The starting design is a helical minibinder of 81 residues. It sits against an HMA domain-containing protein from unclassified Terriglobia, and the target sequence shown may be a single domain of that protein.

Target: MTRVQLRYQLLKPVDEALMKSINNAHAIYGIEQIKLQPSLEEILVEYDASRLSIDKVENSLKRAGIPATRILPTPPAPPAPPAAPPA

Starting design: GPEEDFEKIKEYIEKLSLKEIIEIAKKKPELSNQILTLYGHYKYSDEKSKEMKEFLERNKEEFRKNAKKIAEILKEYLKNQ

Here is the predicted structure of the unmutated complex.
Amino acid sequence: MTRVQLRYQLLKPVDEALMKSINNAHAIYGIEQIKLQPSLEEILVEYDASRLSIDKVENSLKRAGIPATRILPTPPAPPAPPAAPPA
Amino acid sequence: GPEEDFEKIKEYIEKLSLKEIIEIAKKKPELSNQILTLYGHYKYSDEKSKEMKEFLERNKEEFRKNAKKIAEILKEYLKNQ
Repeated sequence: MTRVQLRYQLLKPVDEALMKSINNAHAIYGIEQIKLQPSLEEILVEYDASRLSIDKVENSLKRAGIPATRILPTPPAPPAPPAAPPA
Repeated sequence: GPEEDFEKIKEYIEKLSLKEIIEIAKKKPELSNQILTLYGHYKYSDEKSKEMKEFLERNKEEFRKNAKKIAEILKEYLKNQ
């Protein structure tokens, strides 16, 4: 099993319907766990990458009624501008 | 044992609303994910046998390790309402 974790921003506030949808998504083939974060604005989706692709995970969440957009890693910051040379 | 603790957790969760379980989870951030996951599982599963078994098997060490503590946290909240 190749466990991978993706981070998603929830697009609506948590309510009972969303909690039910998140619970039901645990039955999806290849989904290991969906971790609702304490902020209630994000979920972490752990899945088996040998069974699912990122696109299939996203489609599975959509079909389960979980409106979310993937949070992509922030690119490394560019180097700070060089300071003026000392006099 | 852990199975007895899970039976208590189920019983307590049935008495709690979503607002209340969120309050509990925010006060216990290290266990918040487990508490919210168990709430969703026990509150919304129609048939517990297969889905619950697979869920517990996939994450059994972490959930079994904390089951007694989670049951005590839920019991204390209900006691103090």

The binder's third helix runs through the middle of the interface, setting Ser32, Asn33 and Leu36 against the target's Pro38, Lys35 and Leu36, respectively. Farther along, binder Tyr44 lies over Met19 and Lys20 of a target helix, while Ser45 and the backbone of His41 hydrogen-bond to target Asn23. From the second helix, Leu18 meets target Asp15, Glu16 and Met19, and Ile22 meets target Leu40. From the fourth, Phe55 rests on target His26 and Arg58 engages target Glu32.

All structures and outcomes here are computed rather than measured, so real binding may differ. Each candidate is made from the best design so far, called the parent, and compared with it.

What does Y77I do in the binder's fourth helix?

Predicted affinity is about the same, and the parent stays. Neither tyrosine nor isoleucine keeps contact with the target here. Elsewhere, binder Tyr44 gains a hydrogen bond to the backbone of target Glu16, and binder Arg58 stops packing against target Glu32.

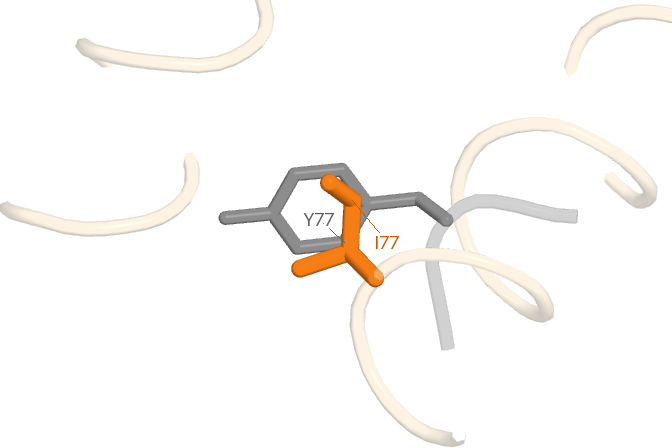
Y77I, with the old side chain gray and the new one orange; target residues, blue in close-ups, are too distant to appear here. Dashes in these pictures mark polar contacts in a single prediction; a bond that most other predictions lack is treated as absent in the text.

What happens with Y44N, in the third helix?

Predicted affinity is lower. Tyrosine lies across target Met19 and Lys20, whereas the asparagine candidate cannot be placed on the target with confidence. A short amide probably cannot cover the methionine and the lysine's hydrocarbon stem as a ring does.

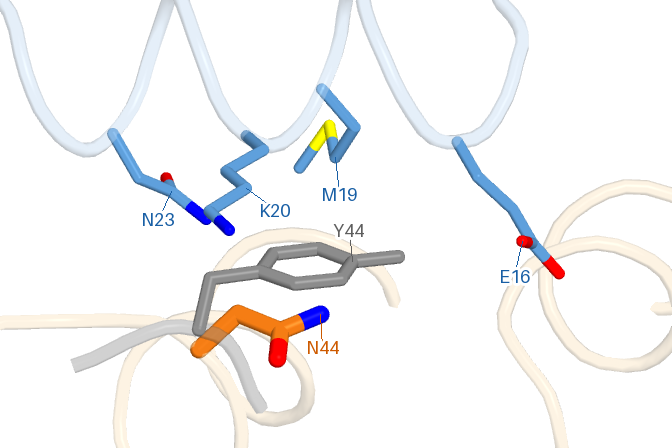
Y44N beside target Glu16, Met19, Lys20 and Asn23.

How does Y44S fare at the same position?

It too lowers predicted affinity, so Tyr44 stays. The binding arrangement is again uncertain, leaving no new contacts to interpret. Serine has a hydroxyl but lacks tyrosine's reach and flat surface, which suggests that a hydroxyl alone is not enough.

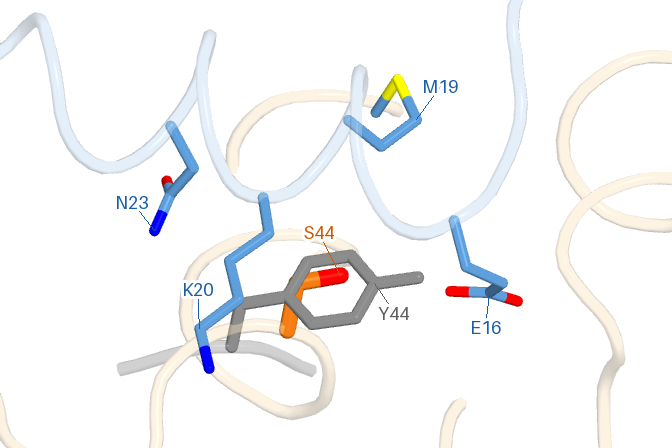
Y44S with target Glu16, Met19, Lys20 and Asn23.

What if the third helix takes L36F?

Predicted affinity is much higher, and this candidate becomes the parent. The binder's leucine packs against target Leu36, and phenylalanine keeps that contact while also reaching target Met19. The larger ring appears to fill the nonpolar space between a target strand and helix. Binder Tyr44 also gains a hydrogen bond to the backbone of target Glu16, although that bond appears with Y77I without any net benefit.

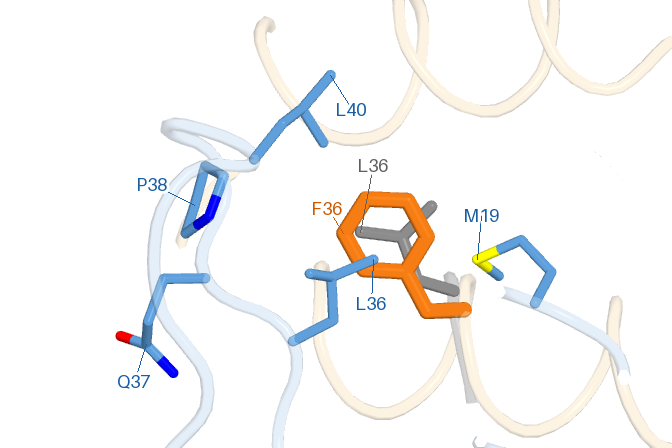
L36F among target Met19, Leu36, Gln37, Pro38 and Leu40.

What comes of G40A, one turn along the helix?

The candidate has much lower predicted affinity and is dropped. Glycine only grazes target Asn23, while alanine presses against it, and binder Ser45 loses its hydrogen bond to that same asparagine. The helices seem to approach so closely that even an added methyl group disturbs the polar contacts nearby.

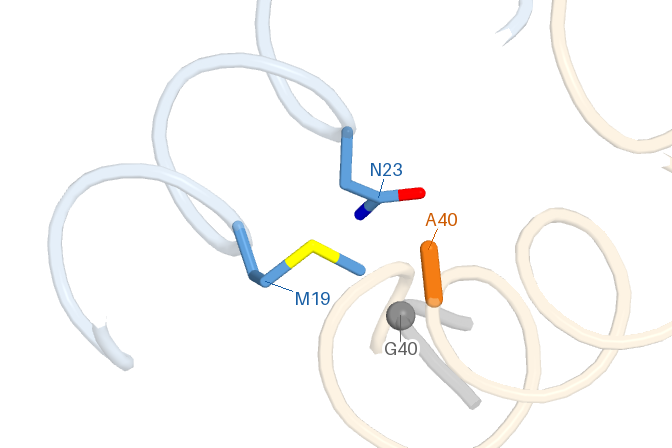
G40A next to target Met19 and Asn23.

How do F36L and K53R act together?

They make predicted affinity much lower. Back as leucine, binder position 36 touches target Leu36 but no longer Met19, and the bond from binder Tyr44 to the target's Glu16 backbone disappears. Position 53 has no stable contact as either lysine or arginine. The missing ring is the likelier cause, given what L36F does alone.

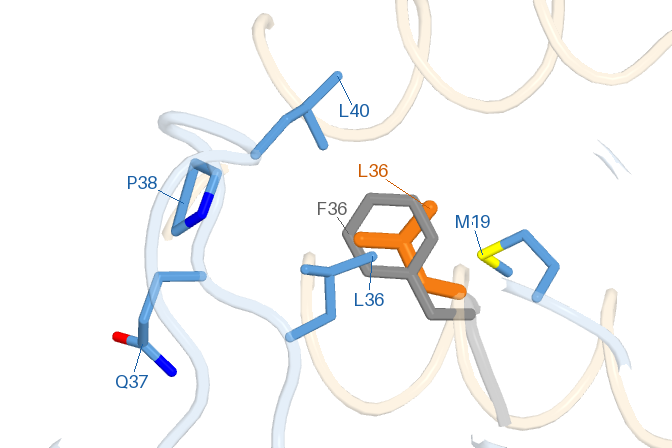
F36L with target Met19, Leu36, Pro38 and Leu40.

What is the effect of N33K?

Predicted affinity falls far below the parent's. Binder Asn33 sits against Lys35 on a target strand, and with lysine in its place no reliable pose emerges. A longer, positively charged side chain could crowd the strand or repel the target's lysine, but there are no dependable contacts to confirm either idea.

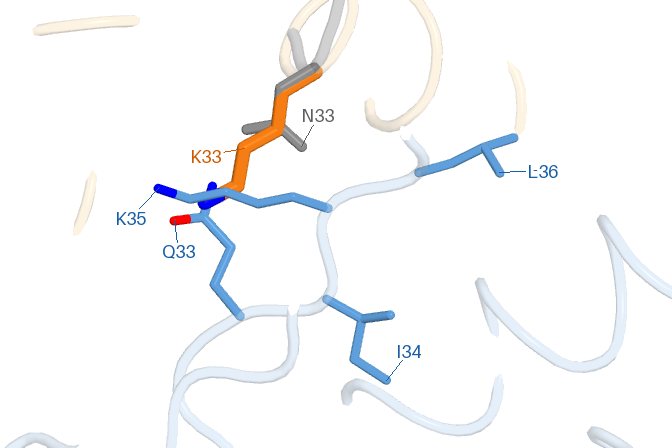
N33K, laid onto the earlier design's pose, near target Gln33, Ile34, Lys35 and Leu36.

What about Q34E combined with E51F?

Predicted affinity is higher, and both substitutions pass into the new parent. Binder Glu51 touches target Ala27, while phenylalanine covers both Ala27 and His26, a patch that plausibly suits a ring better than a carboxylate. New hydrogen bonds also join binder Asn33 to target Gln33 and the binder's Gly40 backbone to target Asn23. Position 34 makes no lasting contact before or after. The contacts point toward Phe51, but the gain belongs to the pair.

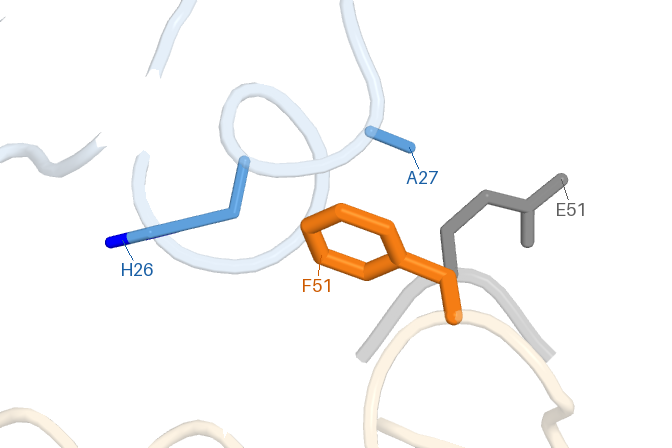
E51F beside target His26 and Ala27.

What happens when F36L and F51E restore two starting residues?

Predicted affinity is much lower, so both phenylalanines stay. The leucine keeps target Leu36 but gives up Met19 and Leu40, and the glutamate merely brushes target Ala27 where the ring covers His26 as well. Binder Asn33 and Tyr44 lose hydrogen bonds, while His41 and Arg58 gain bonds to target Asn23 and the Glu32 backbone, respectively. Those gains apparently cannot make up for the lost aromatic packing.

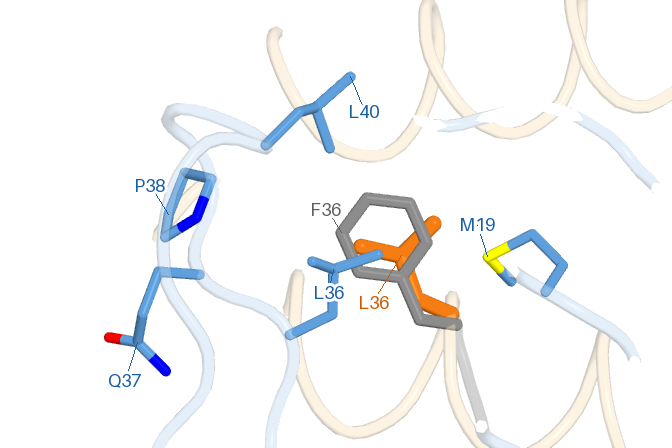
F36L facing target Met19, Leu36, Pro38 and Leu40.

How does a candidate with F36Y and R58Q compare?

Its predicted affinity is lower. Tyrosine keeps the ring's contacts with target Met19, Leu36 and Leu40, but glutamine loses arginine's salt bridge to target Glu32 and finds no steady partner. Binder Ser32 also slips off target Pro38. The cost could come from the lost charge pair, from a hydroxyl in nonpolar surroundings, or from both.

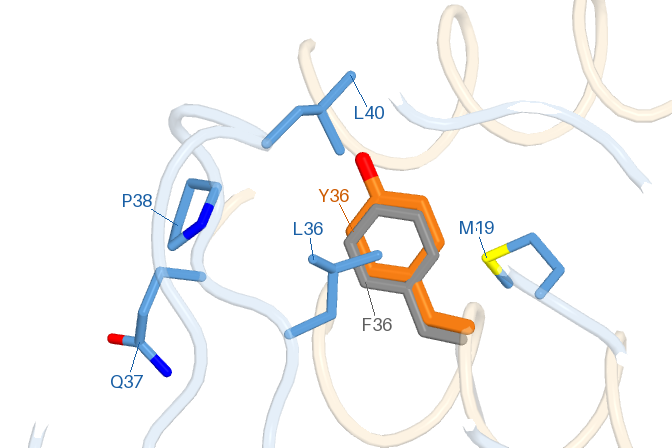
F36Y among target Met19, Leu36, Pro38 and Leu40.

What does H41Y do in the third helix?

It leaves predicted affinity essentially unchanged and is not carried forward. Histidine and tyrosine both hydrogen-bond to target Asn23 through their backbone. That contact needs no particular side chain, which may explain the tolerance.

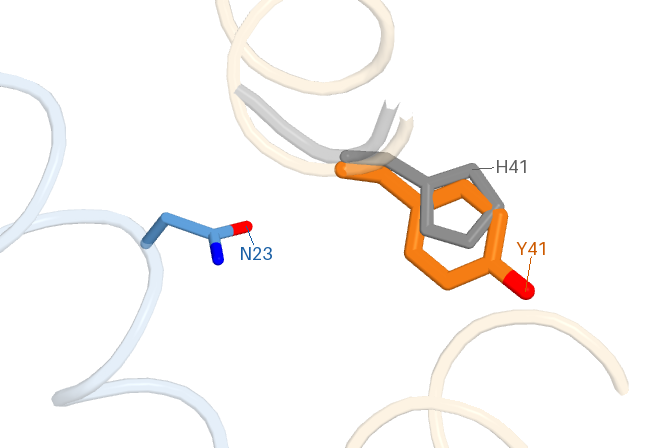
H41Y next to target Asn23.

What follows from I22M and K26A in the second helix?

The pair lowers predicted affinity. Methionine keeps isoleucine's contact with target Leu40 and adds Val14, but alanine loses the contact that lysine makes with Leu40. Binder Ser32 also leaves target Pro38, and the Gly40 backbone loses its bond to target Asn23. The lysine's long stem may be useful packing material, though the two substitutions are not tested apart.

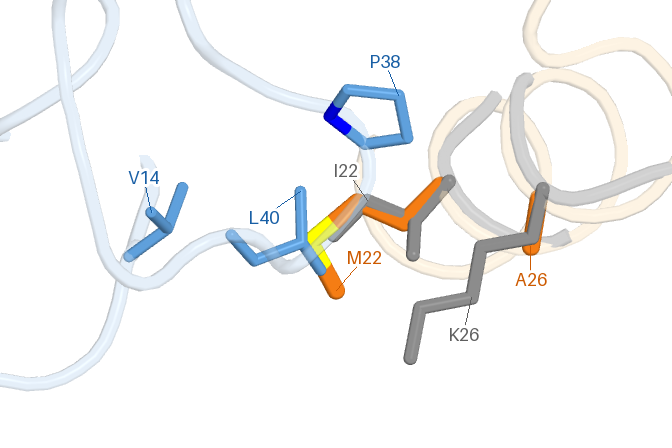
I22M and K26A with target Val14, Pro38 and Leu40.

How does Y44N behave alongside L18M?

Predicted affinity is much lower. Binder Met18 touches target Asp15, Glu16 and Met19, just as leucine does. Binder Asn44 still meets target Met19 and Lys20 and bonds to the backbones of Glu16 and Lys20, but it lacks tyrosine's packing against Asn23. That target asparagine also loses its hydrogen bonds to binder Gly40, His41 and Ser45. Since Y44N is also unfavorable alone, the ring's removal is the main suspect.

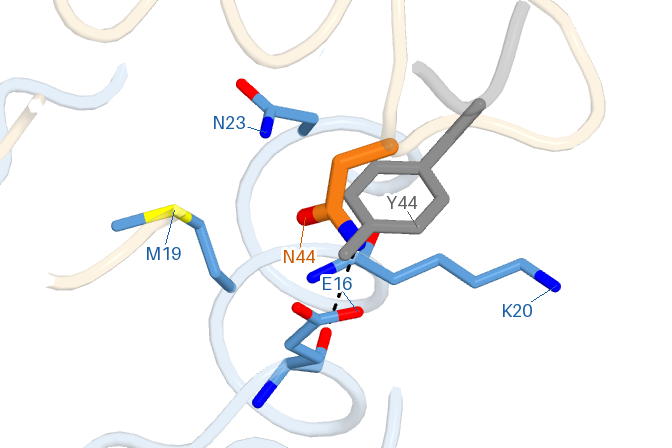
Y44N against target Glu16, Met19, Lys20 and Asn23.

And if L18M is paired with Y44Q?

This also gives much lower predicted affinity. Met18 again keeps leucine's contacts. Glutamine hydrogen-bonds to target Glu16 and Asn23 and lies against Met19 and Lys20, yet the binder's Gly40 and His41 backbones let go of Asn23, and binder Asn33 lets go of target Gln33. New hydrogen bonds seem a poor trade for the ring, although L18M may share the cost.

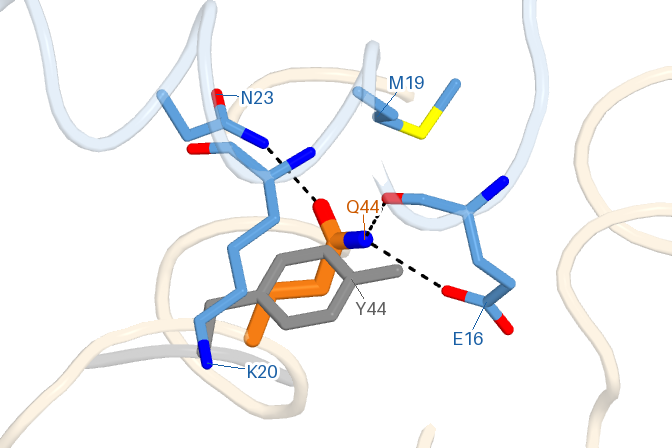
Y44Q with target Glu16, Met19, Lys20 and Asn23.

What do N33V and G40L do together?

They leave predicted affinity far lower. In the parent, Asn33 bonds to target Gln33 and leans on Lys35, while the Gly40 backbone bonds to target Asn23. The candidate has no trustworthy placement to compare. Valine cannot form a side-chain hydrogen bond, and leucine probably crowds a spot where even alanine is unfavorable.

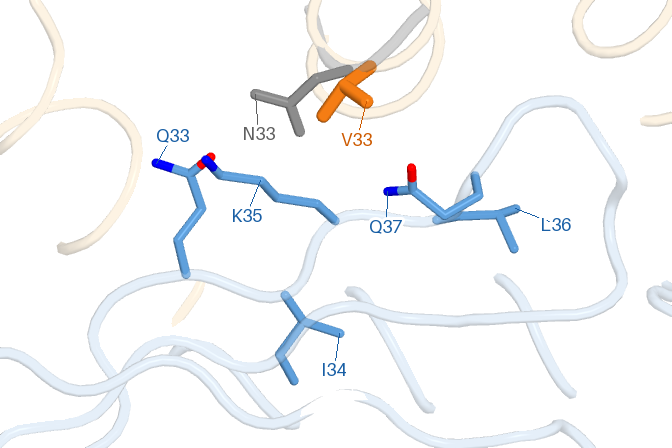
N33V, laid onto the earlier design's pose, near target Gln33, Ile34, Lys35, Leu36 and Gln37.

What results from L56I and N59L in the fourth helix?

Predicted affinity is higher, and both substitutions are kept. Position 56 has no persistent target contact either way, and leucine at 59 gives up asparagine's hydrogen bond to target Gln33 without making a contact of its own. Binder Glu62 now bonds to Gln33, while Phe55 stops touching it. Binder Phe51 also reaches target Tyr29, and Met52 reaches target Ala27. The helix may settle differently, but the substituted residues' own contacts do not explain the gain.

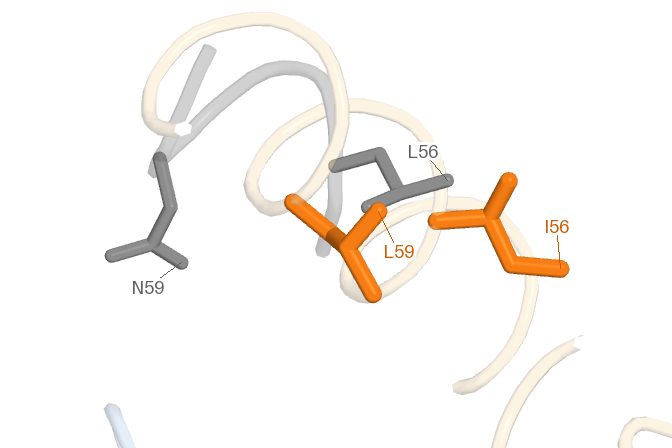
N59L and L56I, with the old binder laid onto the new pose and no target residue near enough to draw.

This candidate is the best overall. It carries Q34E, L36F, E51F, L56I and N59L, its interface is modelled with confidence, and its predicted affinity is much higher than the starting design's.

Final design: GPEEDFEKIKEYIEKLSLKEIIEIAKKKPELSNEIFTLYGHYKYSDEKSKFMKEFIERLKEEFRKNAKKIAEILKEYLKNQ

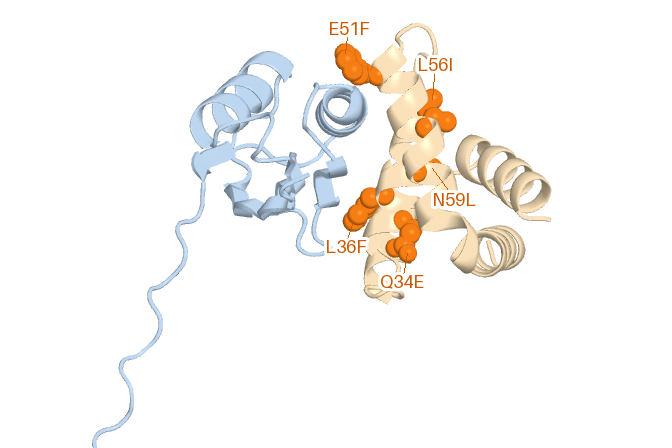
The whole final complex, with the target pale blue, the binder pale orange and the side chains that differ from the start as orange spheres.

What, then, does this target want from a binder?

The predictions favor aromatic packing around a closely fitted polar center. The clearest cases are binder Phe36, spanning target Met19, Leu36 and Leu40, and binder Tyr44, covering target Met19, Lys20 and Asn23 while bonding to Glu16. Between them, glycine is favored at position 40, where its backbone joins that of His41 and the neighboring Ser45 in holding target Asn23. Asparagine is favored at position 33, facing target Gln33 and Lys35.

With less certainty, because the evidence comes from paired substitutions, the predictions favor a ring at binder position 51 near target Ala27, arginine at 58 opposite target Glu32, and a long side chain at 26 beside target Leu40. Ile56 with Leu59 appears to help indirectly. The predictions argue against shrinking Phe36 to leucine, replacing Tyr44 with a smaller polar residue, adding bulk at position 40, or placing lysine at position 33.